Designing a minibinder against a bacterial short-chain dehydrogenase

A strand with free backbone groups needs hydrogen-bond partners, while the greasy side chains around it need shelter from water. This site, on an NAD(P)-dependent dehydrogenase from Pseudomonadota, poses both problems, with charged residues along its rim.

Target sequence: MANLAGKVALVTGGGQGVGQGIALALASEGVAVTITGRTLAKVEETARLITERGGKALPLVGNVKDAADLAAMVDQTVTTFGGLDILVNNAQEVPLGKLEDVTDEAFMAGFESGPLATRRLMKLARPHMAARGGGTIFNLCSSAGIRWDMAGYGAYAAVKQAIRSLTRAAAAE

Starting binder, 82 residues: MDFDLEDESFEKETDNGISFSLKRNSDLNPIELFYSADEEDEESIKFFAKIIIEILRQRFEKGKKGFFVNVELVFDDDDDDD

In silico complex, binder last:
């Protein structure tokens, strides 16, 4: 059985839902976890749950659409835990609504929080992962509460395909 | 878990409506995980997290460098409940 103890992870959107579940599971395996999100109370709750169970957690408030926040997420993870082995790109703004009704701002927020943030974090994480012999990156596209047969799916579908394409391109490089 | 990352594909559906599949077309392509459950509840999230942990265990056990996973998650209610 491979031992994950001593690995270091950064989980975006880790204050609730799937991101919280991943953060808790990683910590239970001995992984030191940075939990990020926009809501302080949510990321602190995830961190509290981890430390109550004997794990290592670093809660950080940050917006994945903000390049400086992304850099701080990686920098503080490495400073606090000594490296980065696992990146979970989970944070996402979902631009719901009919394609003609979705505002330009909502449309762009979907791309900023998904594909662009994913690209930026992969670039920031790469040198730290290489220094530790390589790492693992999970790029998540959640459809929670959304059915493929619902009107208003088109803008989010575009965001999902962009993330998939970036993951494939990164794997090829 | 019953899957092996070295396999080209793996699919499973549980009795409670959770399903997932893993595909790997070549060593250069990412692993693609599709995960589906009826609801985003604690049980489905925990099961998803176990899959993530097993992928990591197999990745680090085998010693491969650079590993990318694209994950598509679907949490659906029945179409008729809208």
């Amino acid at each position: 059985m491979a031992n994950l103890a001593g690995k270091v992870a950064l989980v975006t959107g880790g204050g609730q839902g799937v991101g919280q579940g991943i953060a808790l599971a990683l910590a239970s395996e001995g992984v030191a976890v940075t939990i990020t999100g926009r809501t302080l109370a949510k990321v602190e709750e995830t961190a509290r749950l981890i430390t109550e169970r004997g794990g290592k957690a670093l809660p950080l408030v940050g917006n994945v659409k903000d390049a400086a926040d992304l850099a701080a997420m990686v920098d503080q993870t490495v400073t606090t835990f000594g490296g980065l082995d696992i990146l979970v790109n989970n944070a996402q703004e979902v631009p719901l609504g009919k394609l003609e009704d979705v505002t330009d701002e909502a449309f762009m927020a979907g791309f900023e929080s998904g594909p662009l943030a994913t690209r930026r974090l992969m670039k920031l994480a790469r040198p730290h992962m290489a220094a530790r012999g390589g790492g693992t990156i999970f790029n998540l596209c959640s459809s929670a509460g959304i059915r493929w047969d619902m009107a208003g799916y088109g803008a989010y579908a575009a965001v999902k395909q962009a993330i998939r394409s970036l993951t494939r391109a990164a794997a090829a490089e | 878990m019953d899957f092996d990352l070295e396999d080209e594909s793996f699919e499973k559906e549980t009795d409670n409506g959770i399903s997932f599949s893993l595909k790997r077309n070549s060593d250069l392509n990412p692993i693609e995980l599709f995960y589906s459950a009826d609801e985003e509840d604690e049980e489905s999230i925990k099961f998803f997290a176990k899959i993530i942990i097993e992928i990591l265990r197999q990745r680090f056990e085998k010693g491969k460098k650079g590993f990318f996973v694209n994950v598509e998650l679907v949490f659906d209610d029945d179409d008729d409940d809208d």

The starting binder pairs its fourth strand with the target's strand around Ile137 to Cys141, lays a helix over target Val18, Ile22 and Phe138, and rests its third strand near target Arg164 and Arg168. All structures and binding effects here come from computation, not experiment. Every swap is made in the binder, and each mutant is compared with the parent, the best design so far.

1. When phenylalanine 68 to tyrosine and asparagine 70 to phenylalanine are applied, predicted binding strengthens greatly. Tyr68 keeps the old ring's contacts with target Met122, Ile137, Ala170 and Ala171. Phe70 still lies against target Arg164 and Thr167 but also reaches Cys141 and Ile163. That extra nonpolar cover may help, although neither swap is tested alone. This mutant becomes the parent.

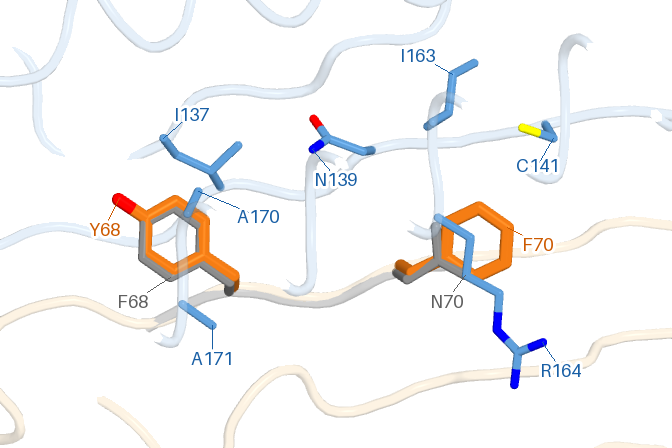
Phenylalanine 68 to tyrosine and asparagine 70 to phenylalanine near target Ile137, Cys141 and Ile163, with old side chains gray, new ones orange and target residues blue. Throughout, dashed lines are the polar contacts of just the one model drawn; a bond that most other predictions lack is treated as absent in the text.

2. For phenylalanine 67 to leucine with valine 74 to threonine, predicted binding is about steady. Leu67 preserves the backbone hydrogen bonds to target Gly135 and Ile137 and the contact with Thr136, so a ring seems unnecessary. Either residue at 74 only grazes the target. The parent stays.

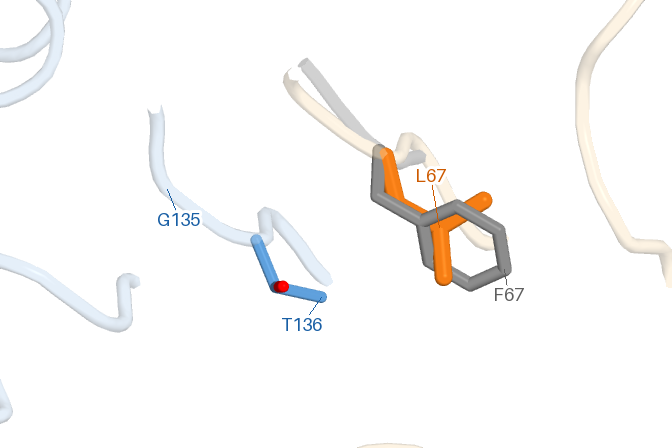
Phenylalanine 67 to leucine beside target Gly135 and Thr136.

3. Introduced together, asparagine 25 to aspartate, arginine 59 to lysine and aspartate 78 to leucine impair predicted binding. Asp25 gains a salt bridge to target Arg168, and Leu78 meets target Ala144. However, the shorter Lys59 loses arginine's hydrogen bonds to target Gly135 and Thr136, which may outweigh those gains. All three are dropped.

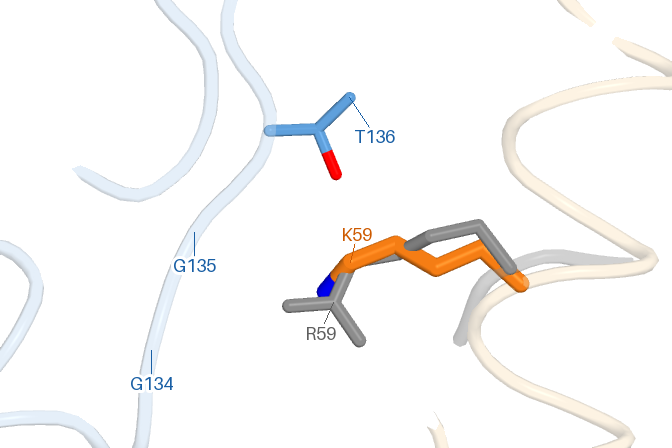
Arginine 59 to lysine beside target Gly134, Gly135 and Thr136.

4. Following phenylalanine 60 to isoleucine and aspartate 79 to glutamate, the modelled complex shows essentially unchanged binding. Ile60 trades the ring's contacts with target Leu4, Lys7 and Ile86 for one with Ala2, suggesting a tolerant position. Residue 79 has no lasting contact in either form. Neither swap is kept.

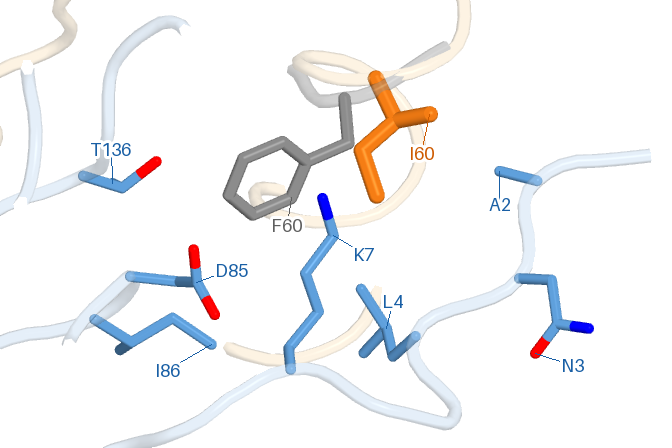
Phenylalanine 60 to isoleucine near target Ala2, Leu4, Lys7 and Ile86.

5. With alanine 49 to serine, glycine 66 to threonine and phenylalanine 67 to leucine, binding is expected to strengthen. Two residues that scarcely met the target now hydrogen-bond to its backbone: Ser49 to Gly21, and Thr66 to Gly135. Thr66 also leans on target Ile137. Since Leu67 keeps the old contacts and appeared in the neutral mutant 2, the new hydroxyl-bearing residues are the likelier contributors. This is the new parent.

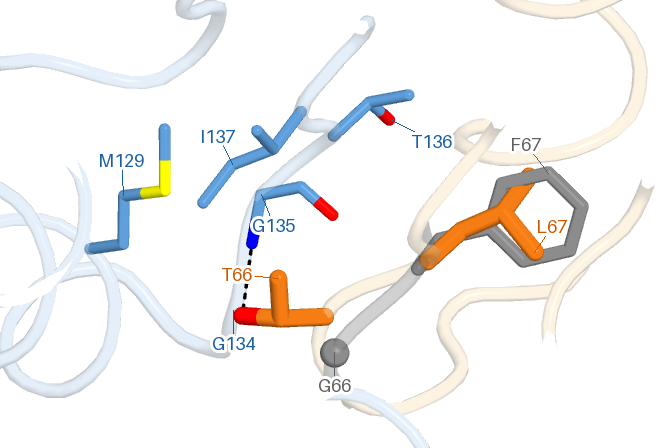
Glycine 66 to threonine and phenylalanine 67 to leucine along target Gly135, Thr136 and Ile137.

6. For valine 69 to asparagine, predicted binding is far lower. Val69 pairs with the backbone of target Ile137 and Asn139 while packing against Phe138. Asn69 pairs with target Gly135 and Ile137 instead, a slip of two residues, and the binder shifts position. A polar amide probably suits the aromatic neighbour poorly, and valine also favors strand geometry. Valine stays.

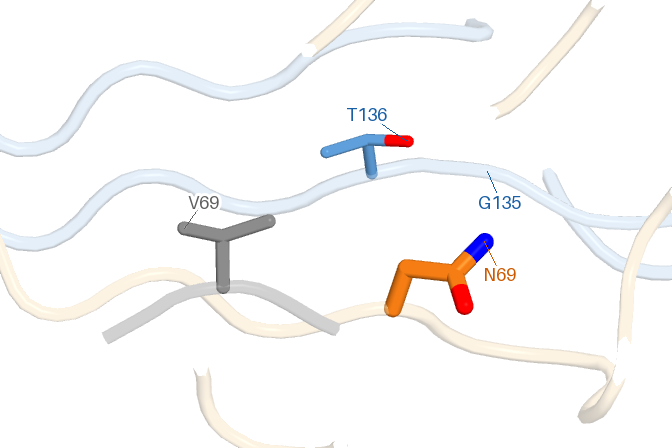
Valine 69 to asparagine near target Gly135 and Thr136, with the old binder laid onto the new pose.

7. Swapped into the parent, tyrosine 68 to leucine sharply impairs predicted binding. Leucine still touches target Ile137, Ala170 and Ala171 but no longer reaches Met122, as both phenylalanine and tyrosine do. This pocket appears to need the length and breadth of a ring. Tyrosine is retained.

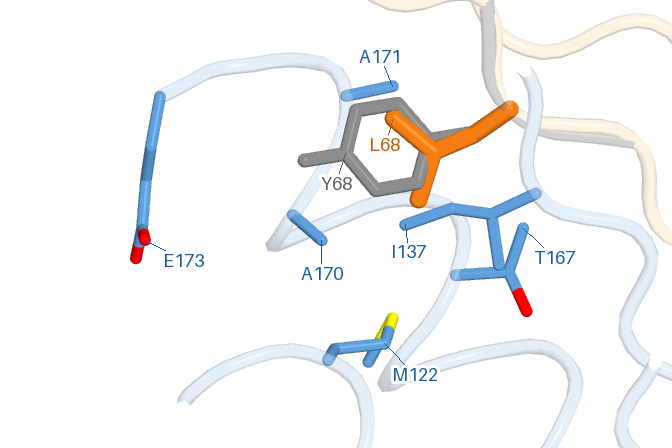
Tyrosine 68 to leucine among target Met122, Ile137, Ala170 and Ala171.

8. Following leucine 56 to methionine, arginine 57 to methionine and lysine 65 to glutamine, the complex shows weaker predicted binding. Met56 gains target Leu26 but loses Thr136, and neutral Met57 cannot keep the salt bridge to target Glu29. Residue 65 remains marginal. The lost charge pair or the altered packing could be responsible, and the mutant is set aside.

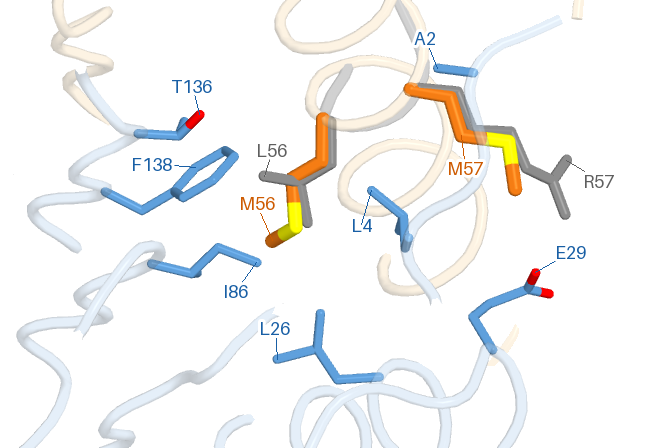
Leucine 56 and arginine 57, each to methionine, near target Leu4, Leu26, Glu29 and Phe138.

9. When glutamate 32 to aspartate is applied, predicted binding persists about unchanged. The shorter acid stops packing against target Arg164 but keeps its salt bridge there, so chain length seems to matter little. The parent keeps glutamate.

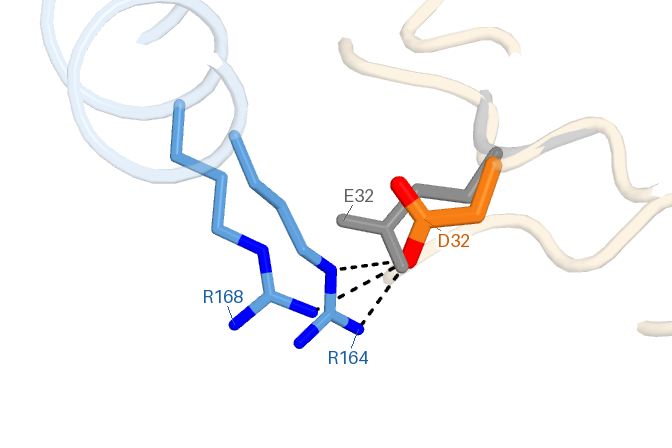
Glutamate 32 to aspartate near target Arg164 and Arg168.

10. For phenylalanine 60 to tryptophan with lysine 65 to threonine, computed binding holds roughly steady. The larger ring adds target Thr136 to its contacts with Lys7, Asp85, Ile86 and Gly135, while Thr65, like lysine, only brushes the target. Extra bulk at 60 brings no evident benefit, and neither swap is adopted.

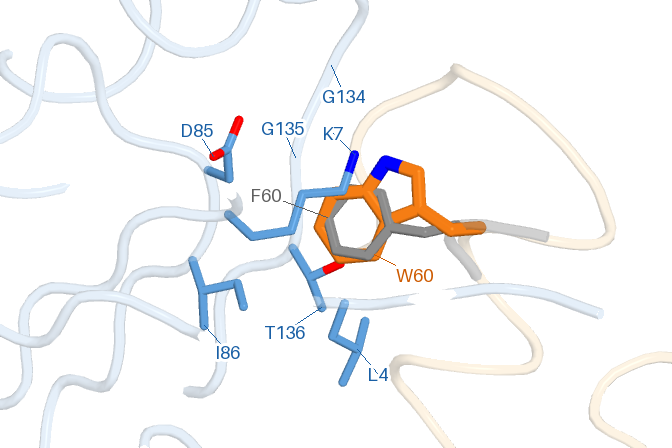
Phenylalanine 60 to tryptophan near target Lys7, Asp85, Ile86 and Thr136.

11. Placed in the parent, proline 30 to serine, glutamate 40 to arginine and glutamate 72 to methionine weaken predicted binding. Ser30 gives up nearly all of proline's packing on target Thr167, Arg168 and Ala171. Met72 exchanges a salt bridge with target Lys160 for packing around Cys141 to Ser143, and binder Leu73 loses its backbone bond to target Cys141. Residue 40 stays peripheral. Any of these losses could contribute, and the parent stands.

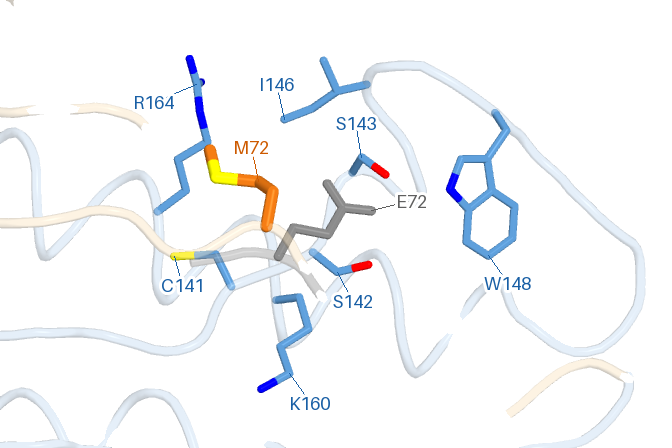
Glutamate 72 to methionine near target Cys141, Ser143, Lys160 and Arg164.

12. Following glutamate 32 to lysine and glutamate 72 to arginine, the complex shows much the same predicted binding. Salt bridges to target Arg164 and Lys160 both give way to like charges at close range. These pairs may be worth little, which also argues against blaming the lost bridge in mutant 11. The glutamates remain.

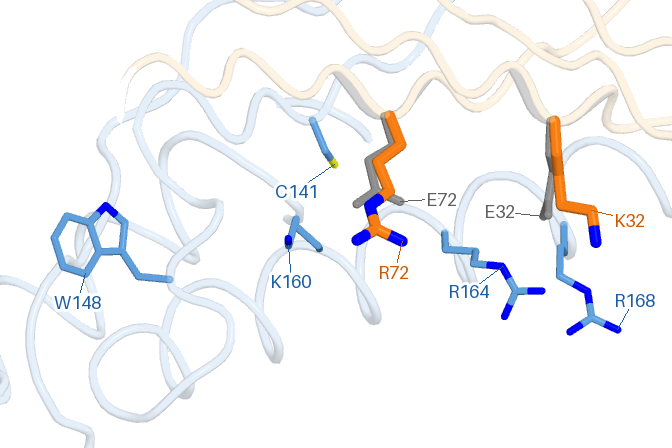
Glutamate 32 to lysine and glutamate 72 to arginine near target Lys160 and Arg164.

13. When serine 49 to proline, valine 69 to alanine and valine 74 to threonine are applied, binding is expected to weaken greatly. Pro49 loses the hydrogen bond to target Gly21 and may distort the binder's helix, where Ile45 and Phe48 also lose contacts. Ala69 keeps its backbone pairing but offers target Phe138 only a methyl group. Thr74 remains marginal. Positions 49 and 69 are both suspects, and nothing is carried forward.

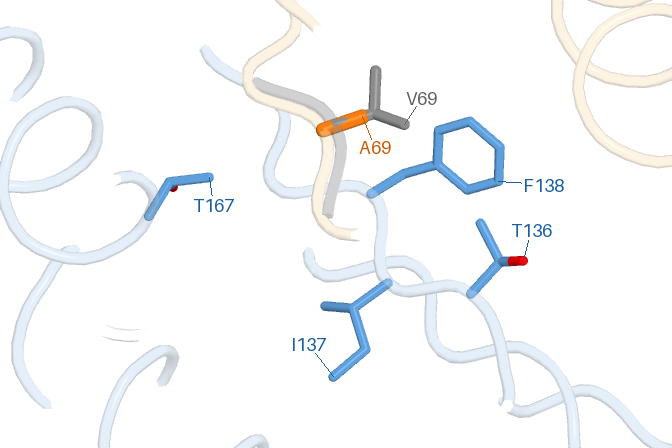
Valine 69 to alanine beside target Ile137 and Phe138.

14. For phenylalanine 70 to glutamate, predicted binding is about level. Glu70 loses target Cys141 and Ile163 but forms a salt bridge with Arg164. Charge pairing may compensate for lost packing, so the gain in mutant 1 does not show that a ring is required here. Phenylalanine stays.

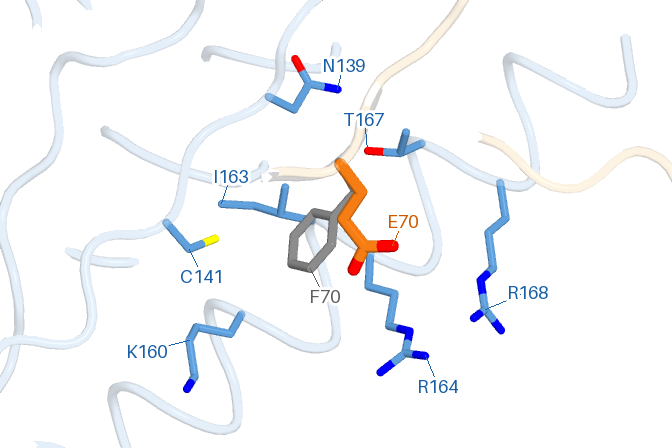
Phenylalanine 70 to glutamate near target Cys141, Ile163, Arg164 and Thr167.

15. Swapped into the parent, glutamate 40 to leucine and aspartate 76 to proline hardly alter predicted binding. Leu40 picks up target Ala144, while Pro76 loses a faint contact with target Gly145. Both loop positions seem peripheral, and the parent is unchanged.

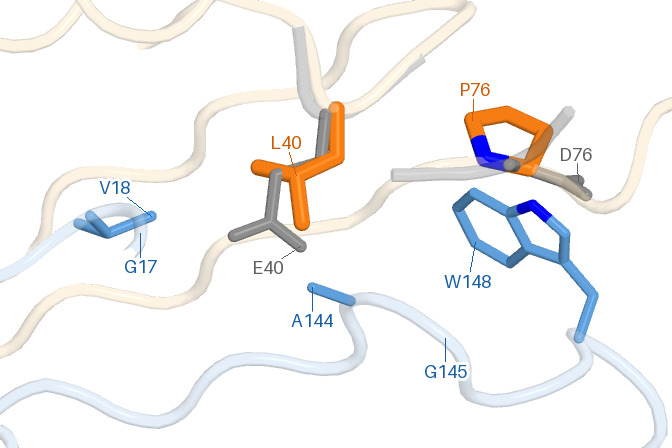
Glutamate 40 to leucine and aspartate 76 to proline near target Ala144 and Gly145.

16. Following serine 49 to threonine, leucine 56 to methionine and valine 71 to leucine, the complex shows impaired predicted binding. Thr49 packs against target Gly21, Ile22 and Ala25 but lacks serine's hydrogen bond. Met56 adds target Leu26 and Leu71 adds target Phe138, yet binder Phe48 loses target Leu140. Three larger side chains may crowd this core, and none is kept.

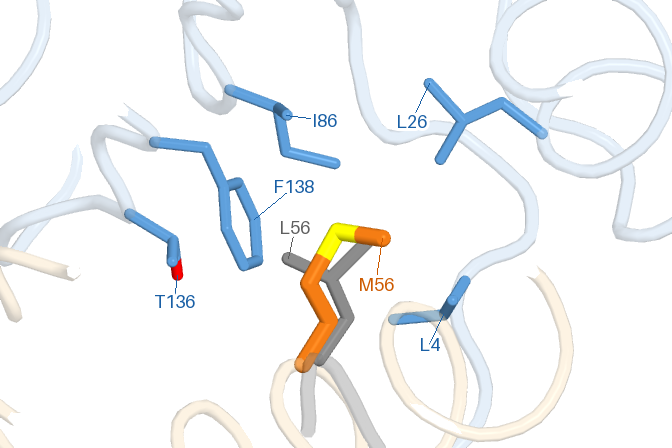
Leucine 56 to methionine among target Leu4, Leu26, Ile86 and Phe138.

17. When proline 30 to phenylalanine is applied, predicted binding strengthens. Phe30 meets the same target residues, Thr167, Arg168 and Ala171, and binder Leu28 now reaches target Ala172. The broad ring may cover this helix better than proline or serine, though the contacts alone do not settle why. The swap is kept.

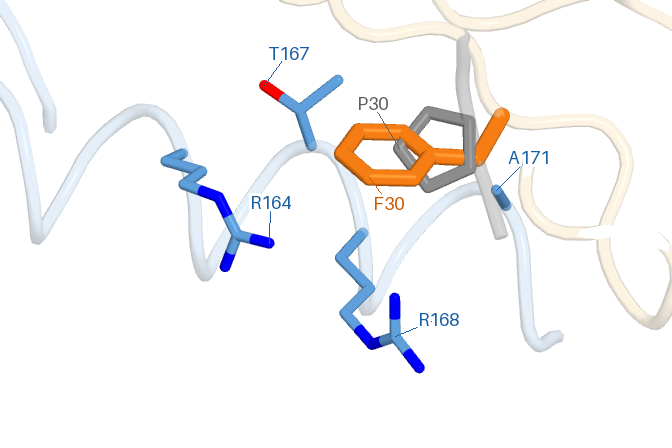
Proline 30 to phenylalanine against target Thr167, Arg168 and Ala171.

Mutant 17 is the best design overall, with far better predicted binding than the start and a confidently modelled interface. It carries Phe30, Ser49, Thr66, Leu67, Tyr68 and Phe70.

Final binder: MDFDLEDESFEKETDNGISFSLKRNSDLNFIELFYSADEEDEESIKFFSKIIIEILRQRFEKGKKTLYVFVELVFDDDDDDD

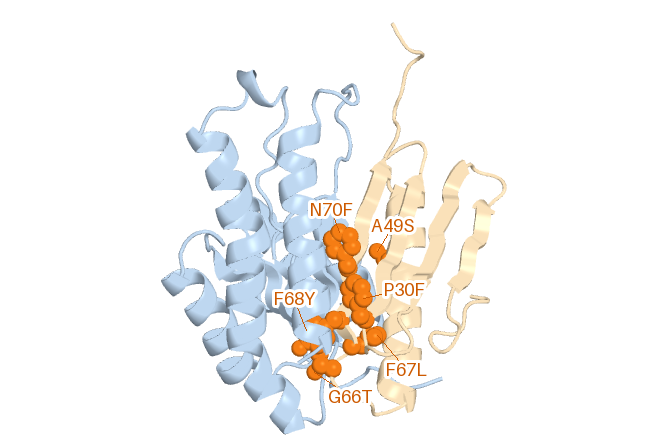
The final complex, with the target pale blue, the binder pale orange and side chains that differ from the start as orange spheres.

The predictions favor a binder strand, residues 67 to 73, paired with the target backbone from Gly135 to Ser143. It wants an aromatic ring at 68 reaching target Met122, and valine at 69 against target Phe138. Position 70 accepts phenylalanine or glutamate, and phenylalanine is preferred at 30.

On the binder's helix, nonpolar Ile45, Phe48, Ile52, Ile53 and Leu56 cover the target's greasy face. The favored designs also keep Arg57 opposite target Glu29, and have Ser49, Arg59 and Thr66 hydrogen-bonding to the target backbone, though these are only tested in combinations. Positions 32, 60 and 72 appear tolerant, and added rim contacts are no guarantee of improvement. The predictions argue most clearly against asparagine at 69 and leucine at 68, and more tentatively against proline at 49 or enlarging several core residues at once.